# Side-chain swaps in a minibinder against a DUF124 domain-containing protein

The target is a DUF124 domain-containing protein from Reyranella sp., possibly one domain of it.

Target sequence: MQYLGALRGEGTLVGSDGQSFGHVDYDIDGFVSHTKEVVGSGELQMPPEALDLAFGRTDLVLQTEGGLSLALRFSGKRLANGSGAAHVDITAGLPPRQKWRRR

Starting binder: ELEELLEEAKRAAPSGQALYEFFRKLRKIMRGVHEGKYPSEEARERAIREAERELAREYPSLAEIFRRAAEAFVRDEEAARQ

This is the structural model for those sequences.
Amino acid sequence: MQYLGALRGEGTLVGSDGQSFGHVDYDIDGFVSHTKEVVGSGELQMPPEALDLAFGRTDLVLQTEGGLSLALRFSGKRLANGSGAAHVDITAGLPPRQKWRRR
Amino acid sequence: ELEELLEEAKRAAPSGQALYEFFRKLRKIMRGVHEGKYPSEEARERAIREAERELAREYPSLAEIFRRAAEAFVRDEEAARQ
Repeated sequence: MQYLGALRGEGTLVGSDGQSFGHVDYDIDGFVSHTKEVVGSGELQMPPEALDLAFGRTDLVLQTEGGLSLALRFSGKRLANGSGAAHVDITAGLPPRQKWRRR
Repeated sequence: ELEELLEEAKRAAPSGQALYEFFRKLRKIMRGVHEGKYPSEEARERAIREAERELAREYPSLAEIFRRAAEAFVRDEEAARQ
């Protein structure tokens, strides 16, 4: 698995039915997987109530302020105590490997 | 190997908090290695061991997976730089 770097920013989390879960902050890492696809792993921060509604859905897209549309899934279990943080896997929509910074 | 270790962590984590802390610590190591923030192999290994110990205090089931994942990442980064 080849590490490509980090993407951080802000966006809006939406479902395929048009439901908006509102504003999120994202901080993710990109990789080239063993299948040669660009995938990601990272964290969202969002209002806890919105996260409760979105958690477990498989149709989520993060529409970034930079114009990306990132297909994502929450992984693991919901954090306790009304946390607004969650680990996510990004399955599609990341920049191609040539567009990441190489440092 | 790294991909498999990450999937193993998702299965092994006893709680969402455990998994969140695992990935948060791993991301810090990955970014430090990738950005060249460690002045030596010894400093890098010390940082990995410290993070592993922190996880082991509350989430012992994840500590070995963390060390293996961090080491796999280092090998992948070294291979990519050659």

All structures and binding effects here are computed predictions, not measurements.

## Trial 1: A12R

With A12R in the binder, the target is predicted to find it an essentially unchanged partner. Neither side chain at this helix 1 position keeps contact with the target. The starting design remains the incumbent.

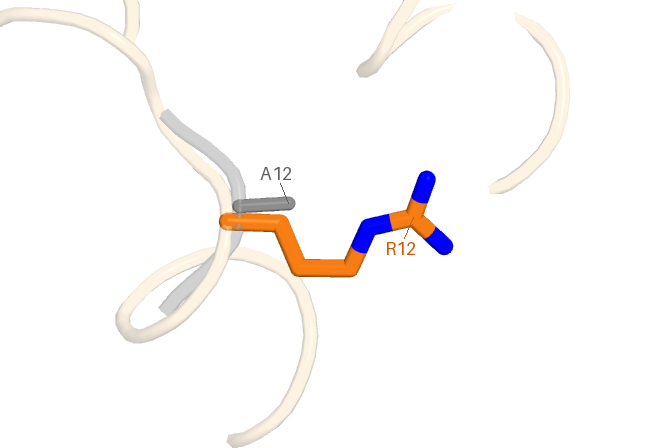
A12R, with the old side chain gray and the new one orange; target residues, blue in close-ups, are too distant to appear. Throughout, dashed lines are the polar contacts of just the one model drawn; the text goes by what most predictions agree on, which may be fewer bonds.

## Trial 2: E3A and K10R

This helix 1 pair appears to impair predicted binding. Binder E3 touches and hydrogen-bonds to target H34 and rests against target M1, whereas alanine only grazes M1. R10 keeps lysine's salt bridge to target D89 and hydrogen-bonds to target S75's backbone. Binder R31 loses its bond to target I28's backbone. Neither swap can be blamed alone, and both are dropped.

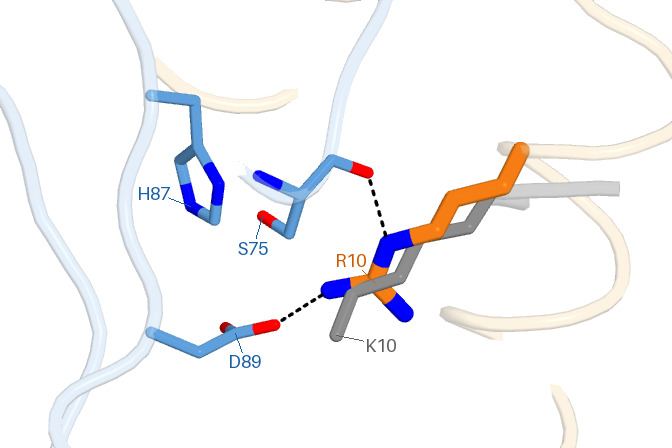
K10R with target S75, H87 and D89.

## Trial 3: E3D

For E3D, the computed call on binding is neutral. The shorter acid still reaches target M1 and hydrogen-bonds to target H34, though no longer to its backbone, suggesting that bond is dispensable. The incumbent stays.

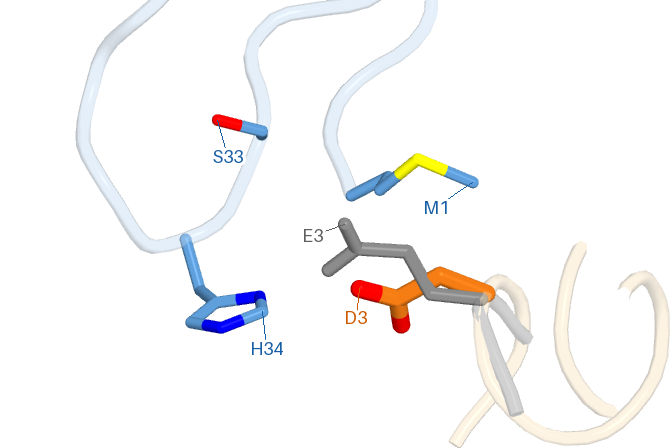
E3D with target M1, S33 and H34.

## Trial 4: K10R and Q17A

When you put K10R and Q17A into the binder, predicted affinity falls. R10 retains the bridge to target D89 but lacks lysine's contact with target S75. In helix 2, alanine only brushes target L79, which glutamine lay against. Either loss could contribute, and neither swap is kept.

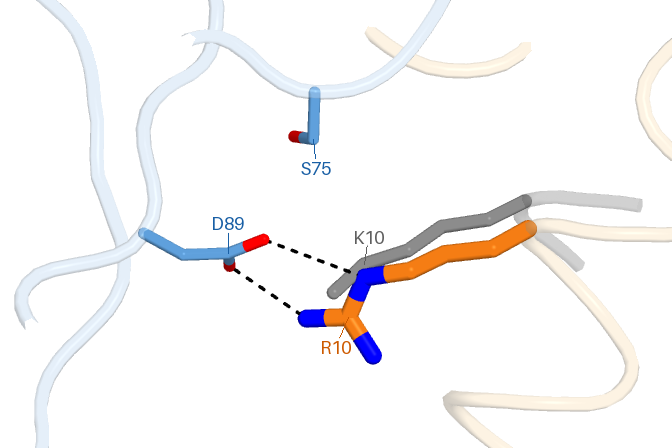
K10R with target S75 and D89.

## Trial 5: R31M and H34W

The modelled grip of the R31M/H34W variant loosens. In helix 2, binder R31 forms salt bridges with target D27 and D29, despite nearby target R8; uncharged methionine forfeits both. W34 keeps histidine's contact with target Y3 and adds target L4, G5 and R102. The lost charge pairing may outweigh these gains, though the swaps are not separated. Both are dropped.

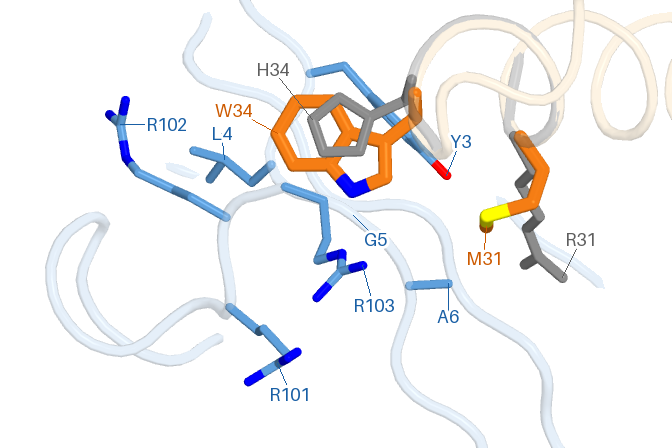
R31M and H34W with target Y3, L4, G5, A6 and R102.

## Trial 6: E77L

The likely effect of E77L is that predicted binding gets neither stronger nor weaker. This helix 4 glutamate only skims target Y3, and leucine has no lasting contact, so little seems at stake. The incumbent stands.

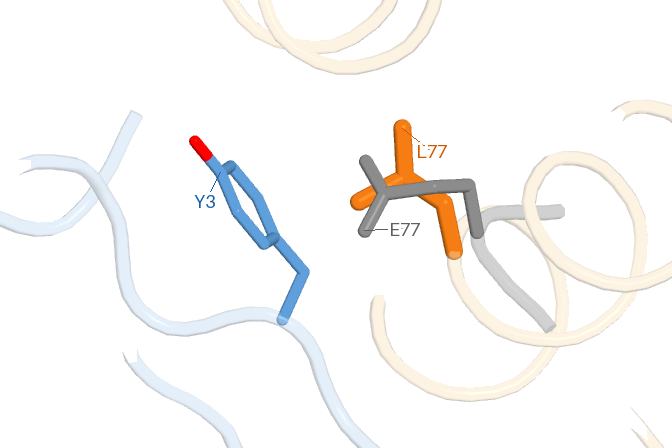
E77L with target Y3.

## Trial 7: H34Y

If H34Y is engineered into the binder, the target is expected to find it much the same partner. Tyrosine preserves the contact with target Y3, touches target R103 and hydrogen-bonds to its backbone. Reaching the target's chain end brings no evident benefit, so histidine stays.

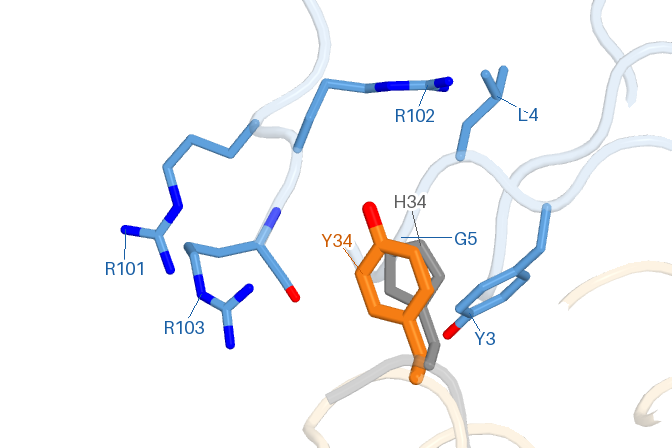
H34Y with target Y3, R102 and R103.

## Trial 8: F23R

F23R appears to weaken modelled binding. In helix 2, binder F23 lies against target H87. Arginine still touches H87 and hydrogen-bonds to it and to target S75's backbone, but binder E3 and R31 each lose a contact. An aromatic face probably suits this spot better than a flexible charge that is costly to bury. F23 stays.

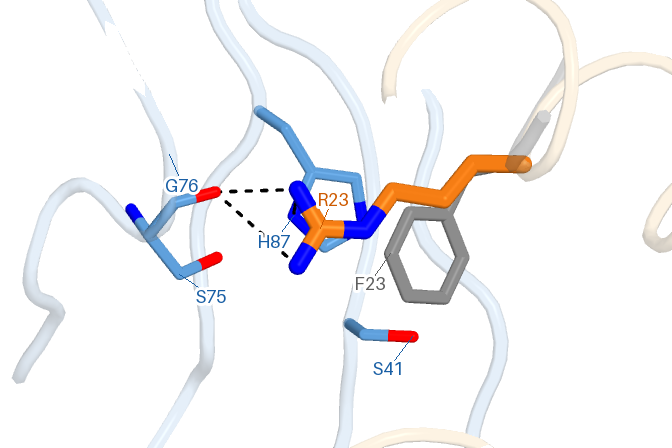
F23R with target S41, S75 and H87.

## Trial 9: E3S

The predicted verdict on E3S is neutral. Serine gives up the bonds to target H34 and scarcely reaches target M1, while binder D76 gains a hydrogen bond to M1's backbone. As with aspartate, glutamate's full reach seems unnecessary. The incumbent is unchanged.

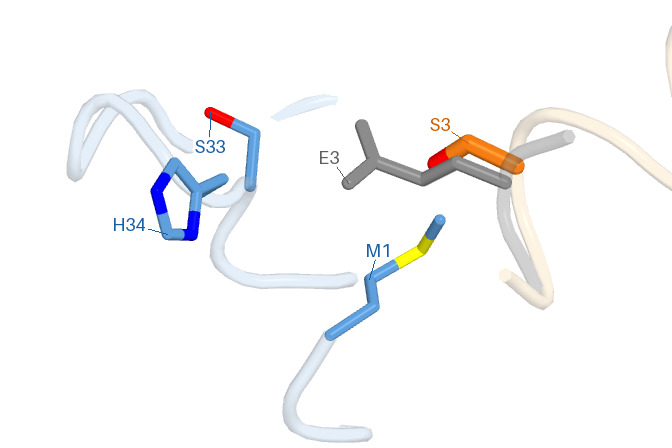
E3S with target M1, S33 and H34.

## Trial 10: Y20V and E78R

With Y20V and E78R in the binder, predicted affinity rises. In helix 2, Y20 hydrogen-bonds to target E43 and touches target L79 and A85; valine sits against L79 and A86. Binder R24 now bridges to E43, while binder L19 meets target H87 and binder M30 meets target D29. Position 78, in helix 4, stays off the interface. The smaller valine may let helix 2 settle, but neither swap is isolated. Both enter the incumbent.

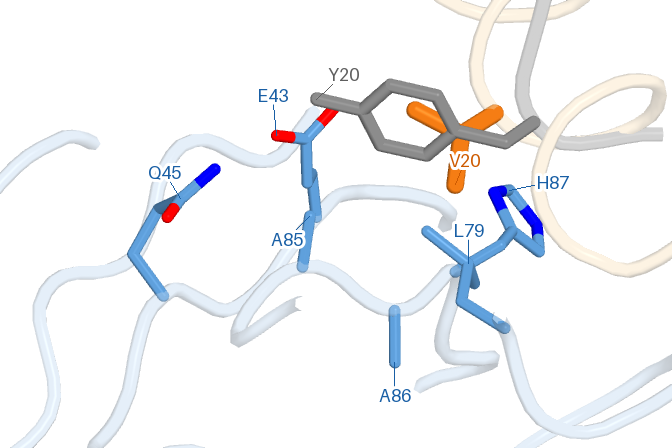
Y20V with target E43, L79, A85 and A86.

## Trial 11: L19I and R27V

The computed grip of the L19I/R27V variant slackens. Both sit in helix 2: isoleucine loses leucine's contact with target H87, and valine touches target D29 and F31 but cannot replace arginine's bridge to target E43. The binder shifts, breaking its K10 bridge to target D89 and its F23 contact with H87. These losses plausibly explain the result, and both swaps are discarded.

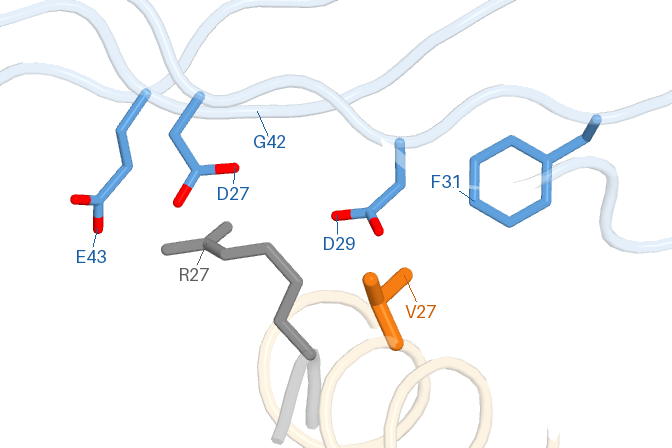
R27V with target D29, F31 and E43.

## Trial 12: G16A

The expected effect of G16A is stronger binding. Both residues make a backbone-to-backbone hydrogen bond with target K77. Binder V20 gains contact with target A85, while binder R31 loses its bond to target I28. Alanine favors helices more than glycine does and may steady this part of helix 2. It joins the incumbent.

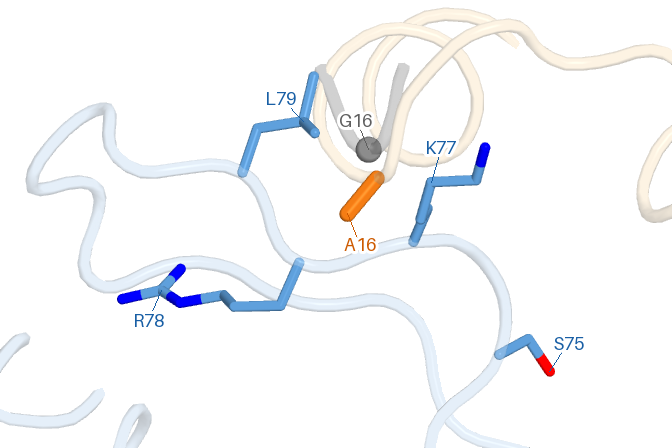
G16A with target K77, R78 and L79.

## Trial 13: A51Y

Given A51Y, the target is predicted to find the binder an equivalent partner. This helix 3 position makes no persistent target contact with either residue. The swap is not kept.

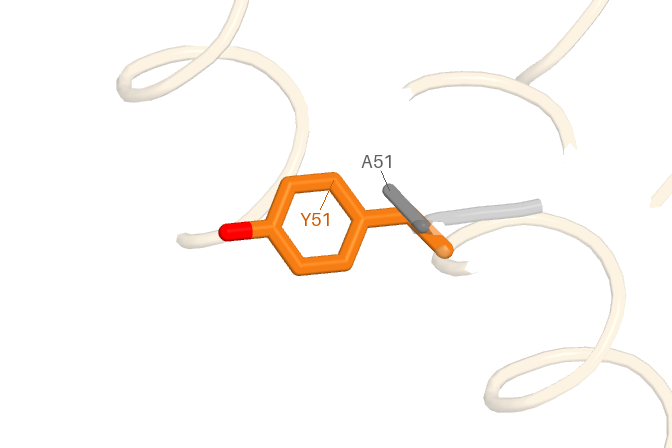
A51Y, with no target residue near enough to draw.

## Trial 14: Q17A

Q17A appears to have little effect on predicted binding. In this incumbent, glutamine hydrogen-bonds to target S83, and alanine touches nothing consistently. Because Q17's partner has changed, this does not settle which swap mattered in trial 4. Glutamine stays.

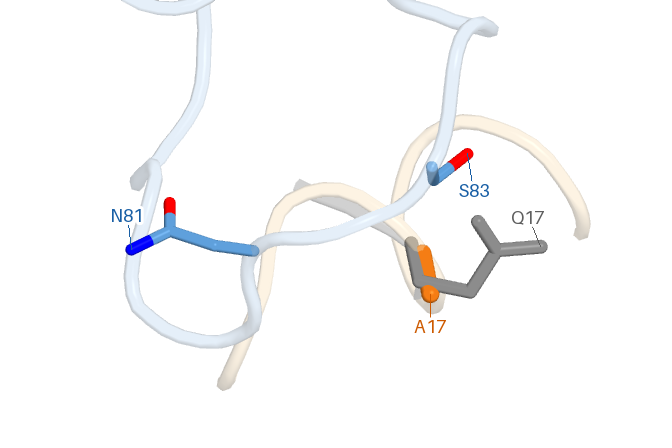
Q17A with target N81 and S83.

## Trial 15: R31Y and H34I

The computed call on R31Y with H34I is unfavorable. Tyrosine hydrogen-bonds to target R8 and D29 but gives up the salt bridges to target D27 and D29. Isoleucine still meets target Y3, while binder K10 and L19 each lose a contact. As in trial 5, losing R31's charge is a plausible cause, though position 34 also changes. Neither swap is kept.

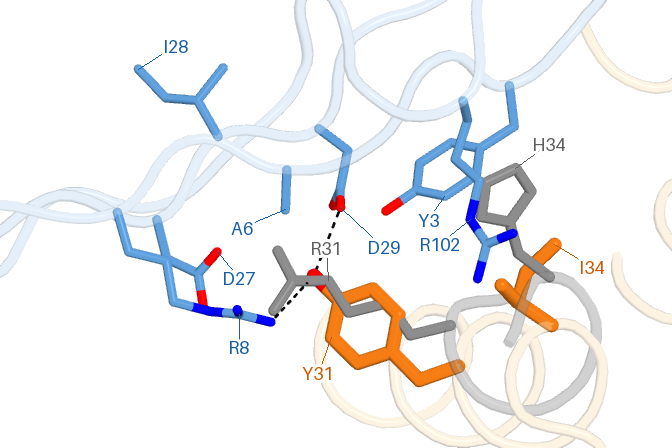
R31Y and H34I with target Y3, R8, D27 and D29.

## Trial 16: K10R and V74I

When K10R and V74I go into the binder, modelled affinity rises. R10 keeps the target S75 contact and D89 bridge, and also presses against D89. Position 74, in helix 4, stays clear of the target, and binder L19 loses target H87. K10R featured in two poorer pairs, so the gain may depend on V74I or the changed background. Both are carried forward.

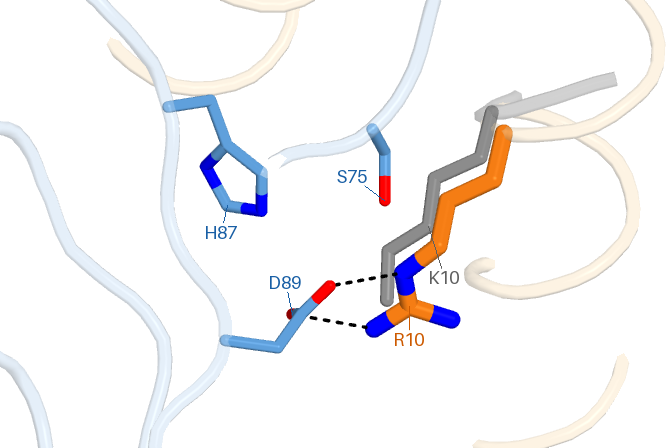
K10R with target S75, H87 and D89.

## Trial 17: E1N

The predicted grip of the E1N variant tightens. Neither residue at the binder's tip holds a target contact. Elsewhere, binder L19 and M30 regain target H87 and D29 respectively, while binder R10 loses target S75. The contacts do not clearly explain the gain. E1N joins the incumbent.

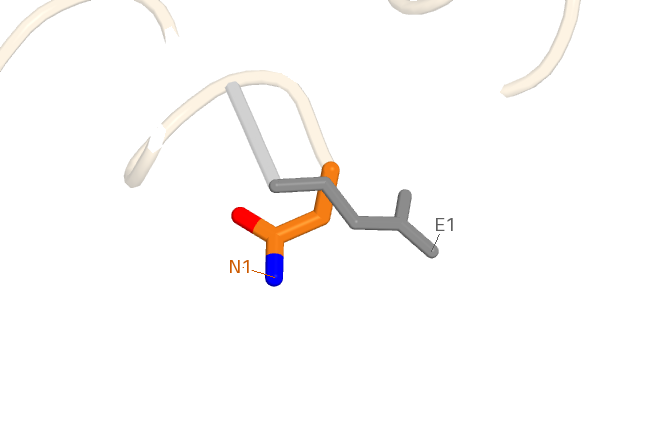
E1N, with no target residue within drawing range.

## Trial 18: R27K and D76T

The likely effect of R27K with D76T is weaker predicted binding. Lysine still touches target D29 but bridges to target D27 instead of E43. In helix 4, threonine loses aspartate's hydrogen bond to target M1's backbone, and binder L19 leaves target H87. Either swap could be responsible, and both are dropped.

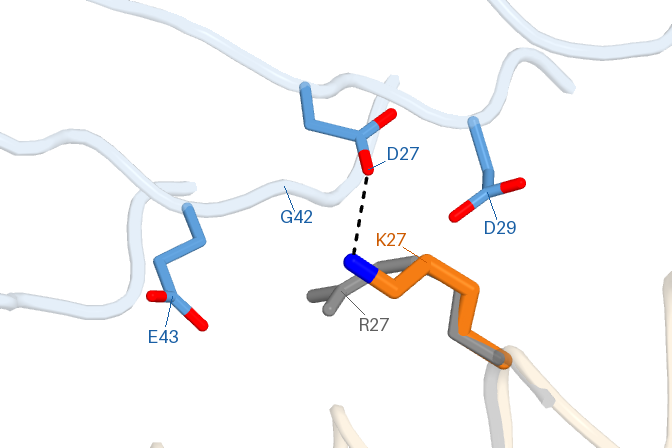
R27K with target D27, D29 and E43.

## What the predictions favor

The best design carries E1N, K10R, G16A, Y20V, V74I and E78R. Its predicted binding is far better than the start's, with a confidently modelled interface.

Final binder: NLEELLEEARRAAPSAQALVEFFRKLRKIMRGVHEGKYPSEEARERAIREAERELAREYPSLAEIFRRAAEAFIRDERAARQ

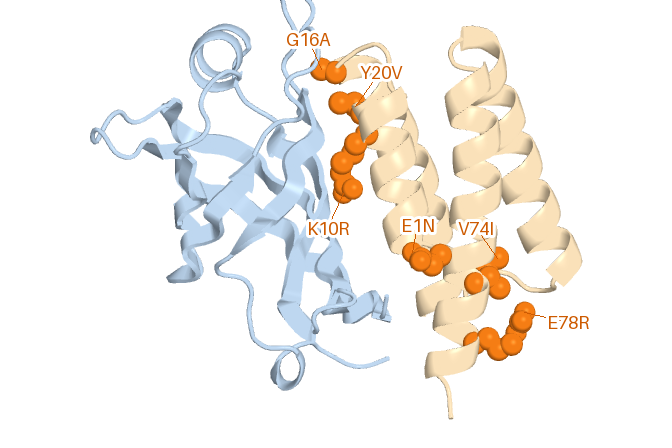
The final complex, with the target pale blue, the binder pale orange and changed side chains as orange spheres.

The predictions favor a helix 2 that presents positive charge to the target's acidic strands: binder R24 and R27 to target E43, and binder R31 to target D27 and D29. In helix 1, a basic residue at position 10 pairs with target D89.

Beside these charges, the models favor nonpolar side chains. Small binder A16 sits against target F55 and L79, and binder V20 against target A86. Binder L19 and aromatic F23 cover target H87, while binder M30 meets target F31. Binder H34 and F73 contact target Y3, and the binder's backbone hydrogen-bonds to the target loop at K77 and R78.

Avoid arginine at binder position 23, and be wary of replacing R27 or R31, although that evidence comes only from paired swaps. Binder positions 3, 12, 17, 34, 51 and 77 each tolerate a single swap without predicted gain, and extra hydrogen bonds alone do not ensure better modelled binding.